A cysteine on a beta strand, among hydrophobic and acidic neighbours, marks this site on the PH domain of human Dok-7. The binder is an antibody Fv. Every structure and outcome here is a computed prediction, untested by experiment.

Target: AALVEGQVKLRDGKKWKSRWLVLRKPSPVADCLLMLVYKDKSERIKGLRERSSLTLEDICGLEPGLPYEGLVHTLAIVCLSQAIMLGFDSHEAMCAWDARIRYALG

Starting Fv: VH: EVQLVQSGAEVKKPGASVKVSCKASGYSLLKAADHWVRQAPGQGLEWIGYIVPRLGKTTYRRKFQGRVTMTADTSTSTVYMELSSLRSEDTAVYYCARLLLAKLFRFYWGQGTLVTVSS VL: DVQVTQSPSSLSASVGDRVTITCRSSQSVDLLYYGKSLSWYLHKPGKAPQLLIYEASSRASGVPDRFSGSGSGTDFTLTISSLQPEDFATYYCQQDRNGPLTFGQGTKVEIK

H: and L: mark the antibody's heavy and light chains, and target residues have no prefix. Numbering is sequential along each chain. Each mutant is compared with the parent sequence, the best design so far.

Q: What do H:L101Y and L:Y33T do?

A: They are predicted to diminish binding. In the parent, H:L101 rests on G61 and V78, while L:Y33 lies against L10, M35 and V37 and hydrogen-bonds to S52. Threonine may be too short for that patch, but the mutant cannot be reliably placed on the target.

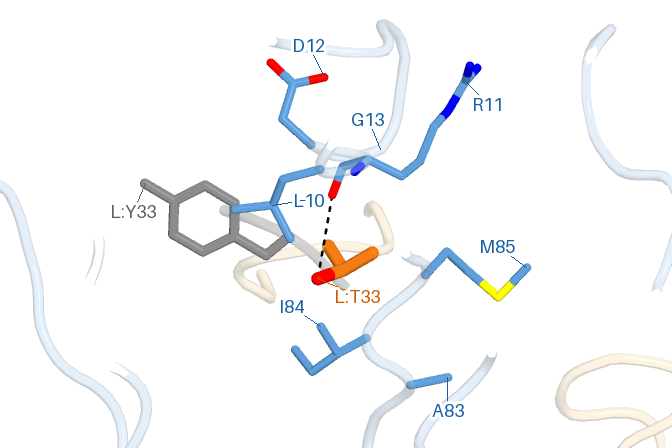
L:Y33T is shown near L10, D12 and M85, with the old side chain gray, the new one orange and target residues blue. Here and below, any dashes link polar atoms that lie close in one sampled model; the text follows the consensus of the predictions, so the two can differ.

Q: How do H:L101F and L:D96N fare?

A: Predicted affinity rises, and both changes are kept. The phenylalanine in CDR-H3 retains V78 and trades G61 for C60 and E63. L:N96 still hydrogen-bonds to S81 and now nestles against it too, while L:S57 gains a hydrogen bond to K14. Either change could be responsible.

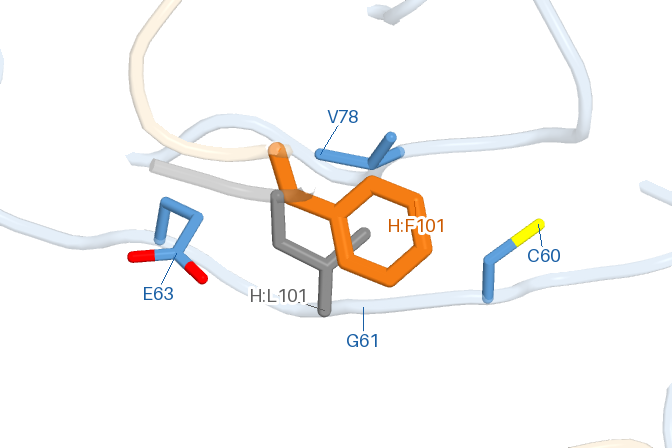
H:L101F appears beside C60, G61, E63 and V78.

Q: What follows from H:F101L with L:G35P?

A: The prediction hardly moves, so the parent sequence stays. Leucine holds E63 and V78 but gives up C60, and L:P35, like the glycine, only grazes the target. Here the ring seems dispensable.

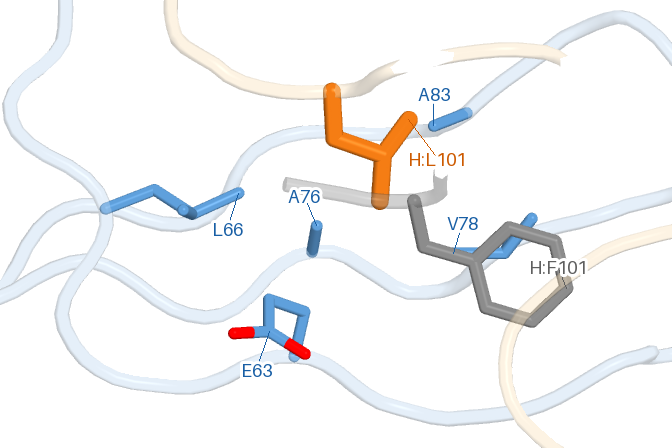
H:F101L is drawn near E63 and V78, with the parent overlaid on the new pose.

Q: What about H:F105W with L:S37Y?

A: Predicted binding is about level, and neither is kept. The larger side chains meet the same partners, Q82 and A83 for H:W105 and Q82 for L:Y37. Elsewhere, a new salt bridge from H:K31 to E63 may offset L:Y33 losing M35 and S52.

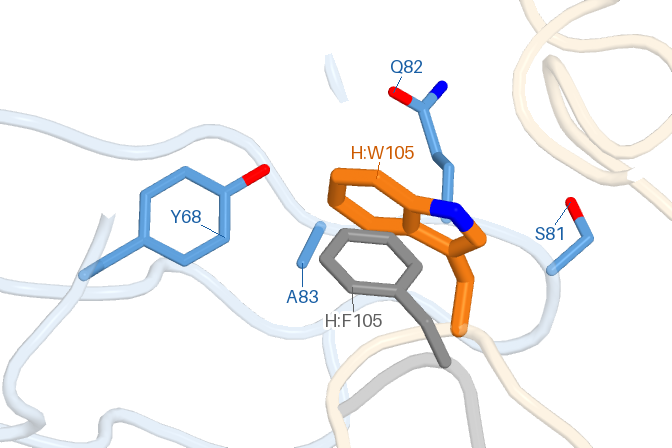
H:F105W is shown with Y68, S81, Q82 and A83.

Q: How do H:Y50F, H:R54N and L:Y33R compare with the parent?

A: They come out far behind in the prediction. Previously H:Y50 leaned on L80, H:R54 skimmed I59 and C60, and L:Y33 covered its hydrophobic patch. A charged arginine plausibly suits that patch poorly, though there is no trustworthy model of this complex.

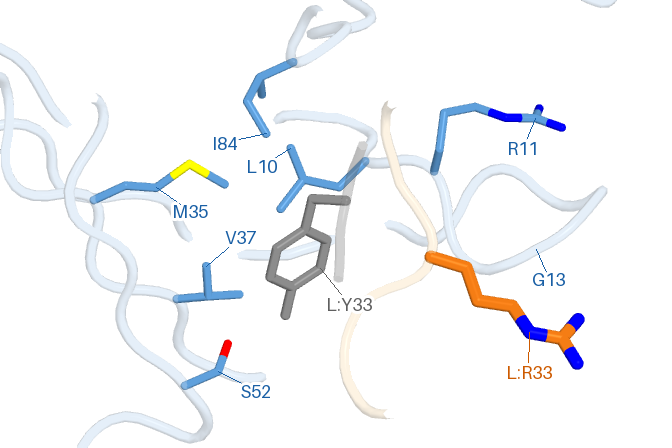
L:Y33R is overlaid on the parent's pose near L10, M35, V37 and S52.

Q: What happens with H:K31Y, H:L104V and L:Y33I?

A: Predicted affinity falls sharply. In the parent, H:K31 has no stable partner, whereas H:L104 touches L66, A76, V78, A83 and M85. Shortening both that leucine and L:Y33 may strip away hydrophobic contact, but the mutant's placement is too uncertain to tell.

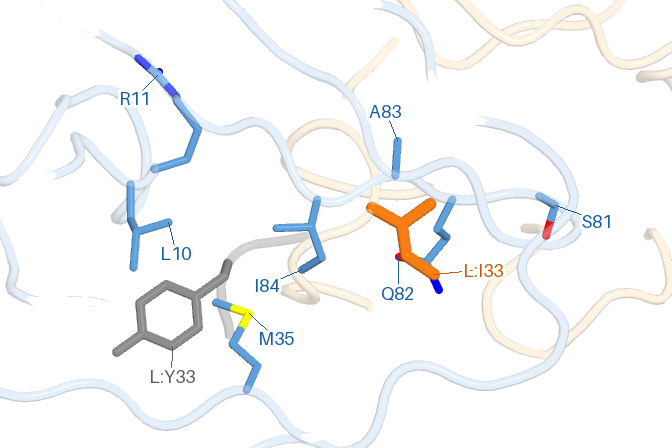
L:Y33I is overlaid on the parent's pose near L10, M35 and I84.

Q: Where do L:Y34S, L:S37P and L:N96L leave the design?

A: It roughly ties in the prediction, and the parent stands. L:S34 gives up the tyrosine's contacts with L54, A83 and I84 but hydrogen-bonds to Q82. L:P37 leaves Q82, and L:L96 meets S81 without a hydrogen bond. New contacts from L:L31 and L:Y33 may compensate.

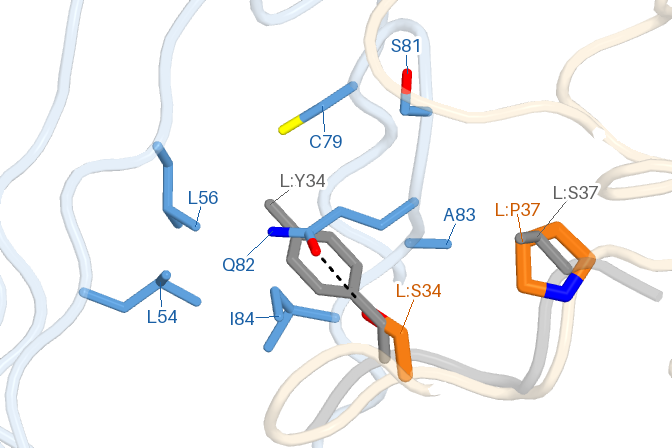
L:Y34S and L:S37P appear with L54, S81, Q82 and I84.

Q: What is the effect of H:F101Y with L:E55D?

A: The pair is expected to hurt. H:Y101 keeps V78 but loses C60 and E63, and the shorter L:D55 drops the hydrogen bond to Y68. The added hydroxyl may fit poorly against the strand, although its effect is not isolated.

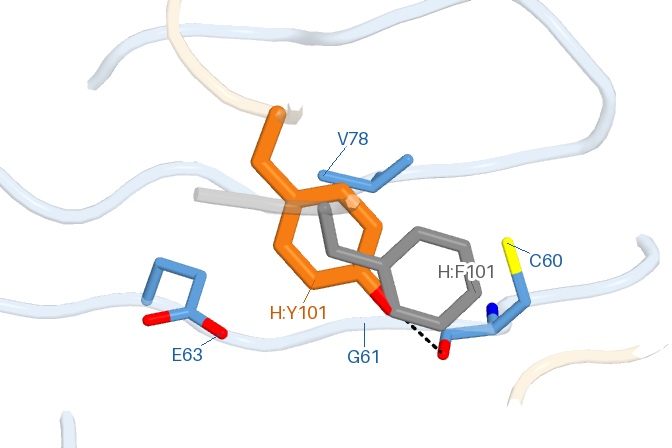
H:F101Y is drawn beside C60, G61, E63 and V78.

Q: How does the mutant with H:F107Y, L:Y34S and L:R97D do?

A: It comes out ahead in the prediction and becomes the parent sequence. L:S34 swaps the ring's packing for a hydrogen bond to the A83 backbone, and L:Y33 gains I84 and a backbone-to-backbone bond with M85. The smaller residue perhaps lets CDR-L1 settle along that strand, though it brought no net gain in its earlier combination. Neither H:Y107 nor L:D97 makes lasting contact.

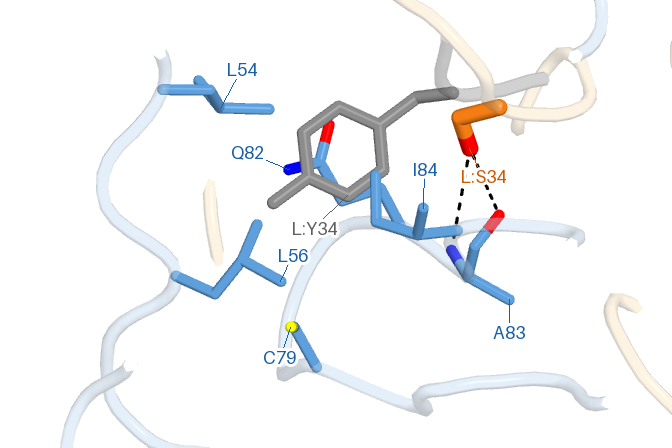
L:Y34S is shown near L54, Q82, A83 and I84.

Q: What comes of H:A33I with L:L32P?

A: They are predicted to boost binding, and both carry forward. Isoleucine reaches C60 and L80, where alanine had no regular contact, probably filling a hydrophobic gap. L:P32 stays as peripheral as the leucine but might stiffen its loop. H:K31 also gains a salt bridge to E63.

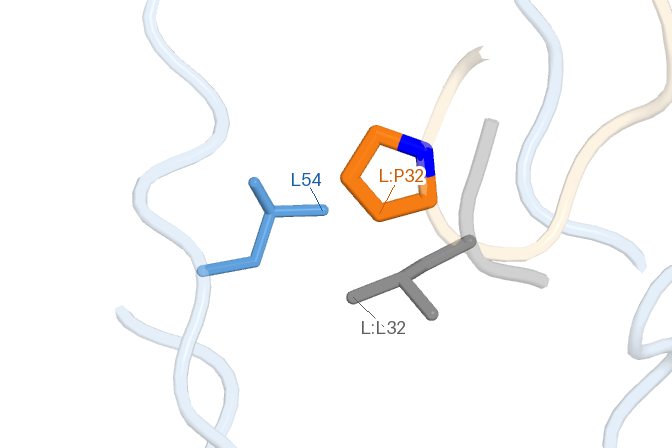
L:L32P appears next to L54.

Q: And H:F105G with L:G99T?

A: Predicted affinity drops steeply. Glycine removes the ring that sat on A83, and L:T99 loses a faint contact with L80 and S81. The antibody shifts and H:F101 leaves C60 and G61, suggesting that bulk at H:105 helps seat CDR-H3.

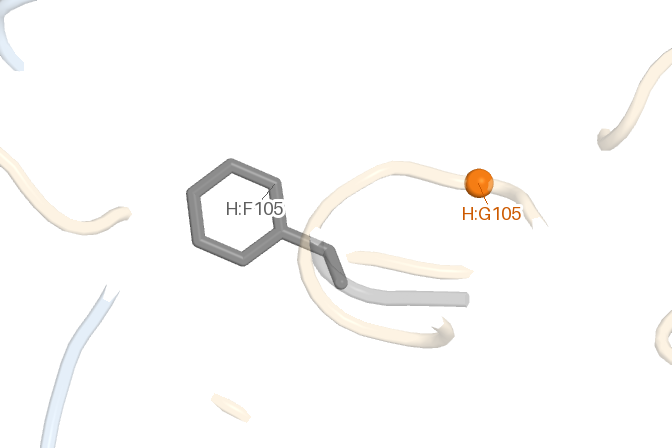
H:F105G is shown with the parent overlaid on the new pose and no target residue near enough to draw.

Q: What do H:L104W and L:Y33R bring?

A: The mutant is far inferior by the score. Tryptophan retains L66, A83 and M85 and adds Y68, but arginine abandons L10, D12, M35, V37 and S52 as the Fv moves. Losing the tyrosine is the likelier cause, in keeping with its other replacements.

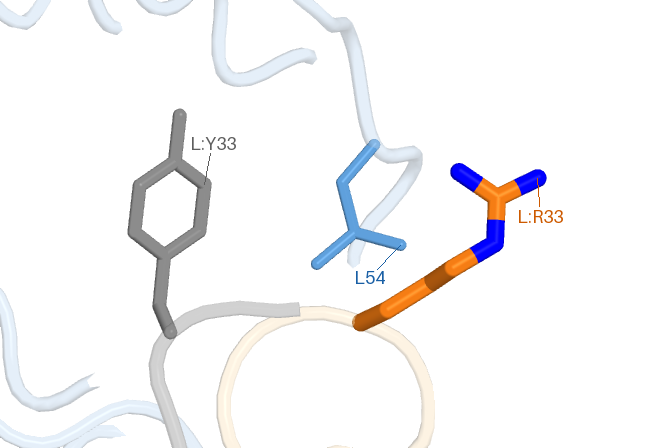
L:Y33R is drawn near L54, with the parent overlaid on the new pose.

Q: How do H:F101V and L:N98M perform?

A: They are expected to hurt badly. Valine keeps G61, E63 and V78 but falls short of C60, and L:98 remains marginal. Hydrogen bonds from H:R54 to the C60 backbone and from L:S34 to Q82 also disappear, so the interface may loosen more widely.

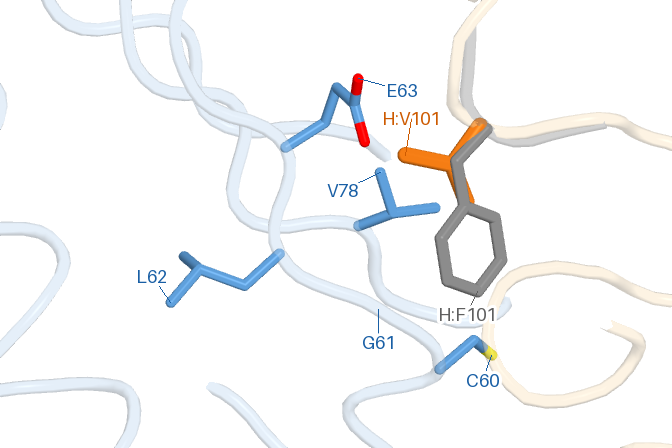
H:F101V appears with C60, G61, E63 and V78.

Q: What results from H:R54K with H:F101L?

A: Predicted affinity falls. Lysine lacks arginine's hydrogen bond to the C60 backbone, and leucine loses E63 while holding C60, G61 and V78. Since leucine was tolerated earlier, the lost bond may matter more, though that parent was different.

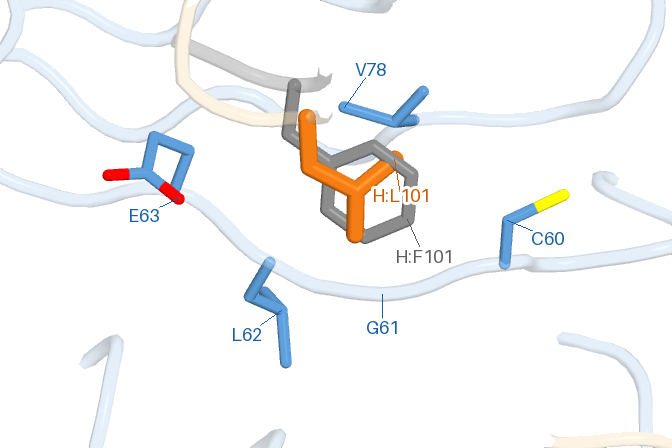
H:F101L is shown beside C60, G61, E63 and V78.

Q: Where does H:V52W with L:S57D land?

A: It lands far behind in the prediction. Tryptophan extends from C60 to D58, I59 and L80, and L:D57 forms a salt bridge with K14. These gains do not explain the result. H:L104 loses L66 and A83, so the extra bulk might disturb the fit elsewhere.

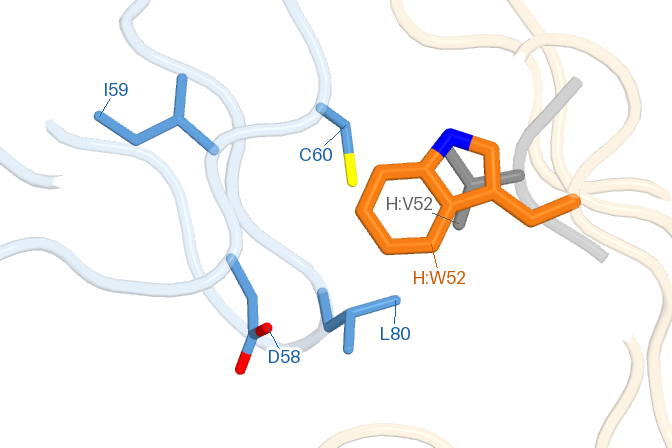
H:V52W is drawn with D58, I59, C60 and L80.

Q: What do H:L104N, H:F105L and L:S34Q do together?

A: Predicted binding is essentially unchanged, and the parent is retained. Asparagine largely withdraws from L66, A83 and M85, but H:L105 takes over those same residues, apparently standing in for its neighbour. L:Q34 lies against Q82 and I84 in place of serine's hydrogen bond.

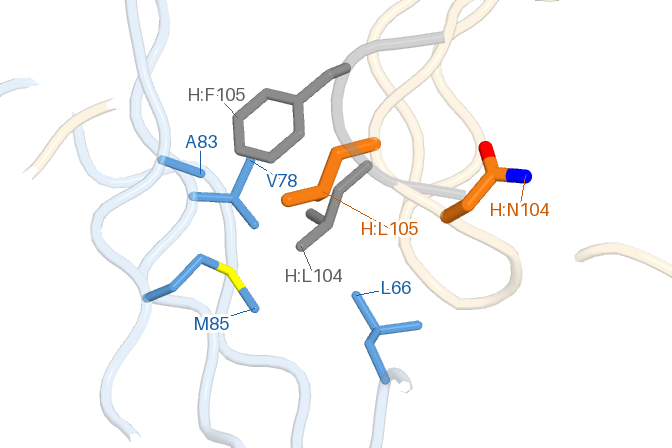
H:F105L and H:L104N appear near L66, A83 and M85, with the parent overlaid on the new pose.

Q: How about H:K31Y with H:L55Y?

A: They are predicted to diminish binding greatly. H:Y31 exchanges the E63 salt bridge for contact with G61 and a hydrogen bond to R102, while H:55 still only brushes I59 and C60. The missing charge pair may be the cost, along with H:R54 losing its bond to C60 and H:L104 leaving A83.

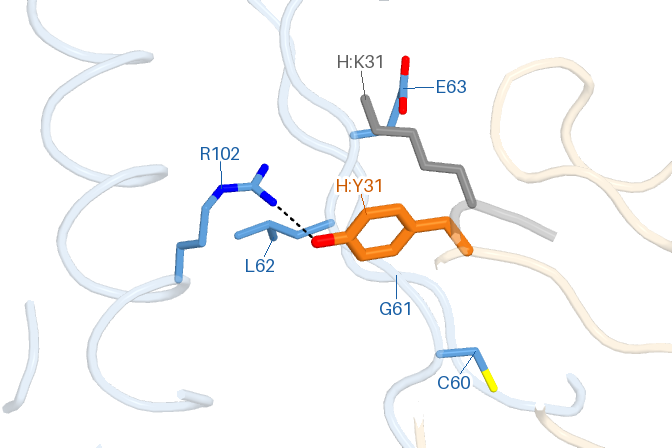
H:K31Y is shown near G61, E63 and R102.

The best design overall carries H:A33I, H:L101F, H:F107Y, L:L32P, L:Y34S, L:D96N and L:R97D. It is far ahead of the start in the prediction, with a confidently modelled interface.

Final Fv: VH: EVQLVQSGAEVKKPGASVKVSCKASGYSLLKAIDHWVRQAPGQGLEWIGYIVPRLGKTTYRRKFQGRVTMTADTSTSTVYMELSSLRSEDTAVYYCARLLFAKLFRYYWGQGTLVTVSS VL: DVQVTQSPSSLSASVGDRVTITCRSSQSVDLPYSGKSLSWYLHKPGKAPQLLIYEASSRASGVPDRFSGSGSGTDFTLTISSLQPEDFATYYCQQNDNGPLTFGQGTKVEIK

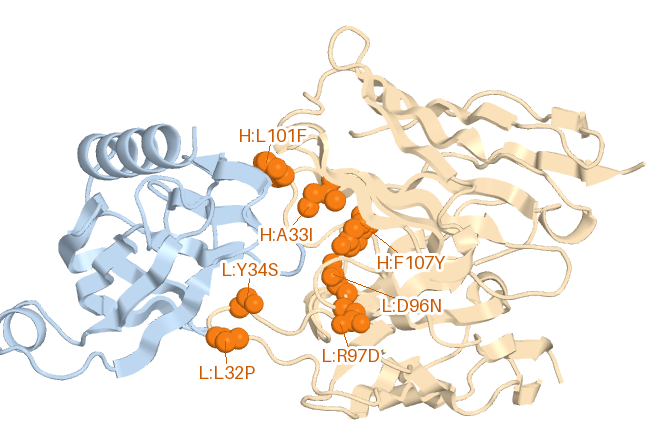
The whole final complex shows the target in pale blue, the binder in pale orange and side chains that differ from the start as orange spheres.

Against this target, the predictions favor hydrophobic cover of the strands with polar contacts around it, although changes came in groups and individual roles are inferred. The clearest preference is for tyrosine at L:33, spanning L10, M35 and V37 and bonding to S52. CDR-H3 does best with phenylalanine at H:101 over C60, G61, E63 and V78, with leucine sometimes tolerated, and with a hydrophobic residue at H:104 or H:105 covering L66, A83 and M85. Around C60 and L80, the favored set is the modestly sized H:I33 and H:V52 alongside H:Y50.

At the edges, the predictions favor H:K31 and H:K57 opposite E63 and D58, and hydrogen bonds from H:R54, L:S34 and L:N96 to the C60 backbone, Q82 and the L80 backbone, respectively. They disfavor mutants that replace L:Y33 or H:K31, or that put valine or tyrosine at H:101, glycine at H:105 or tryptophan at H:52.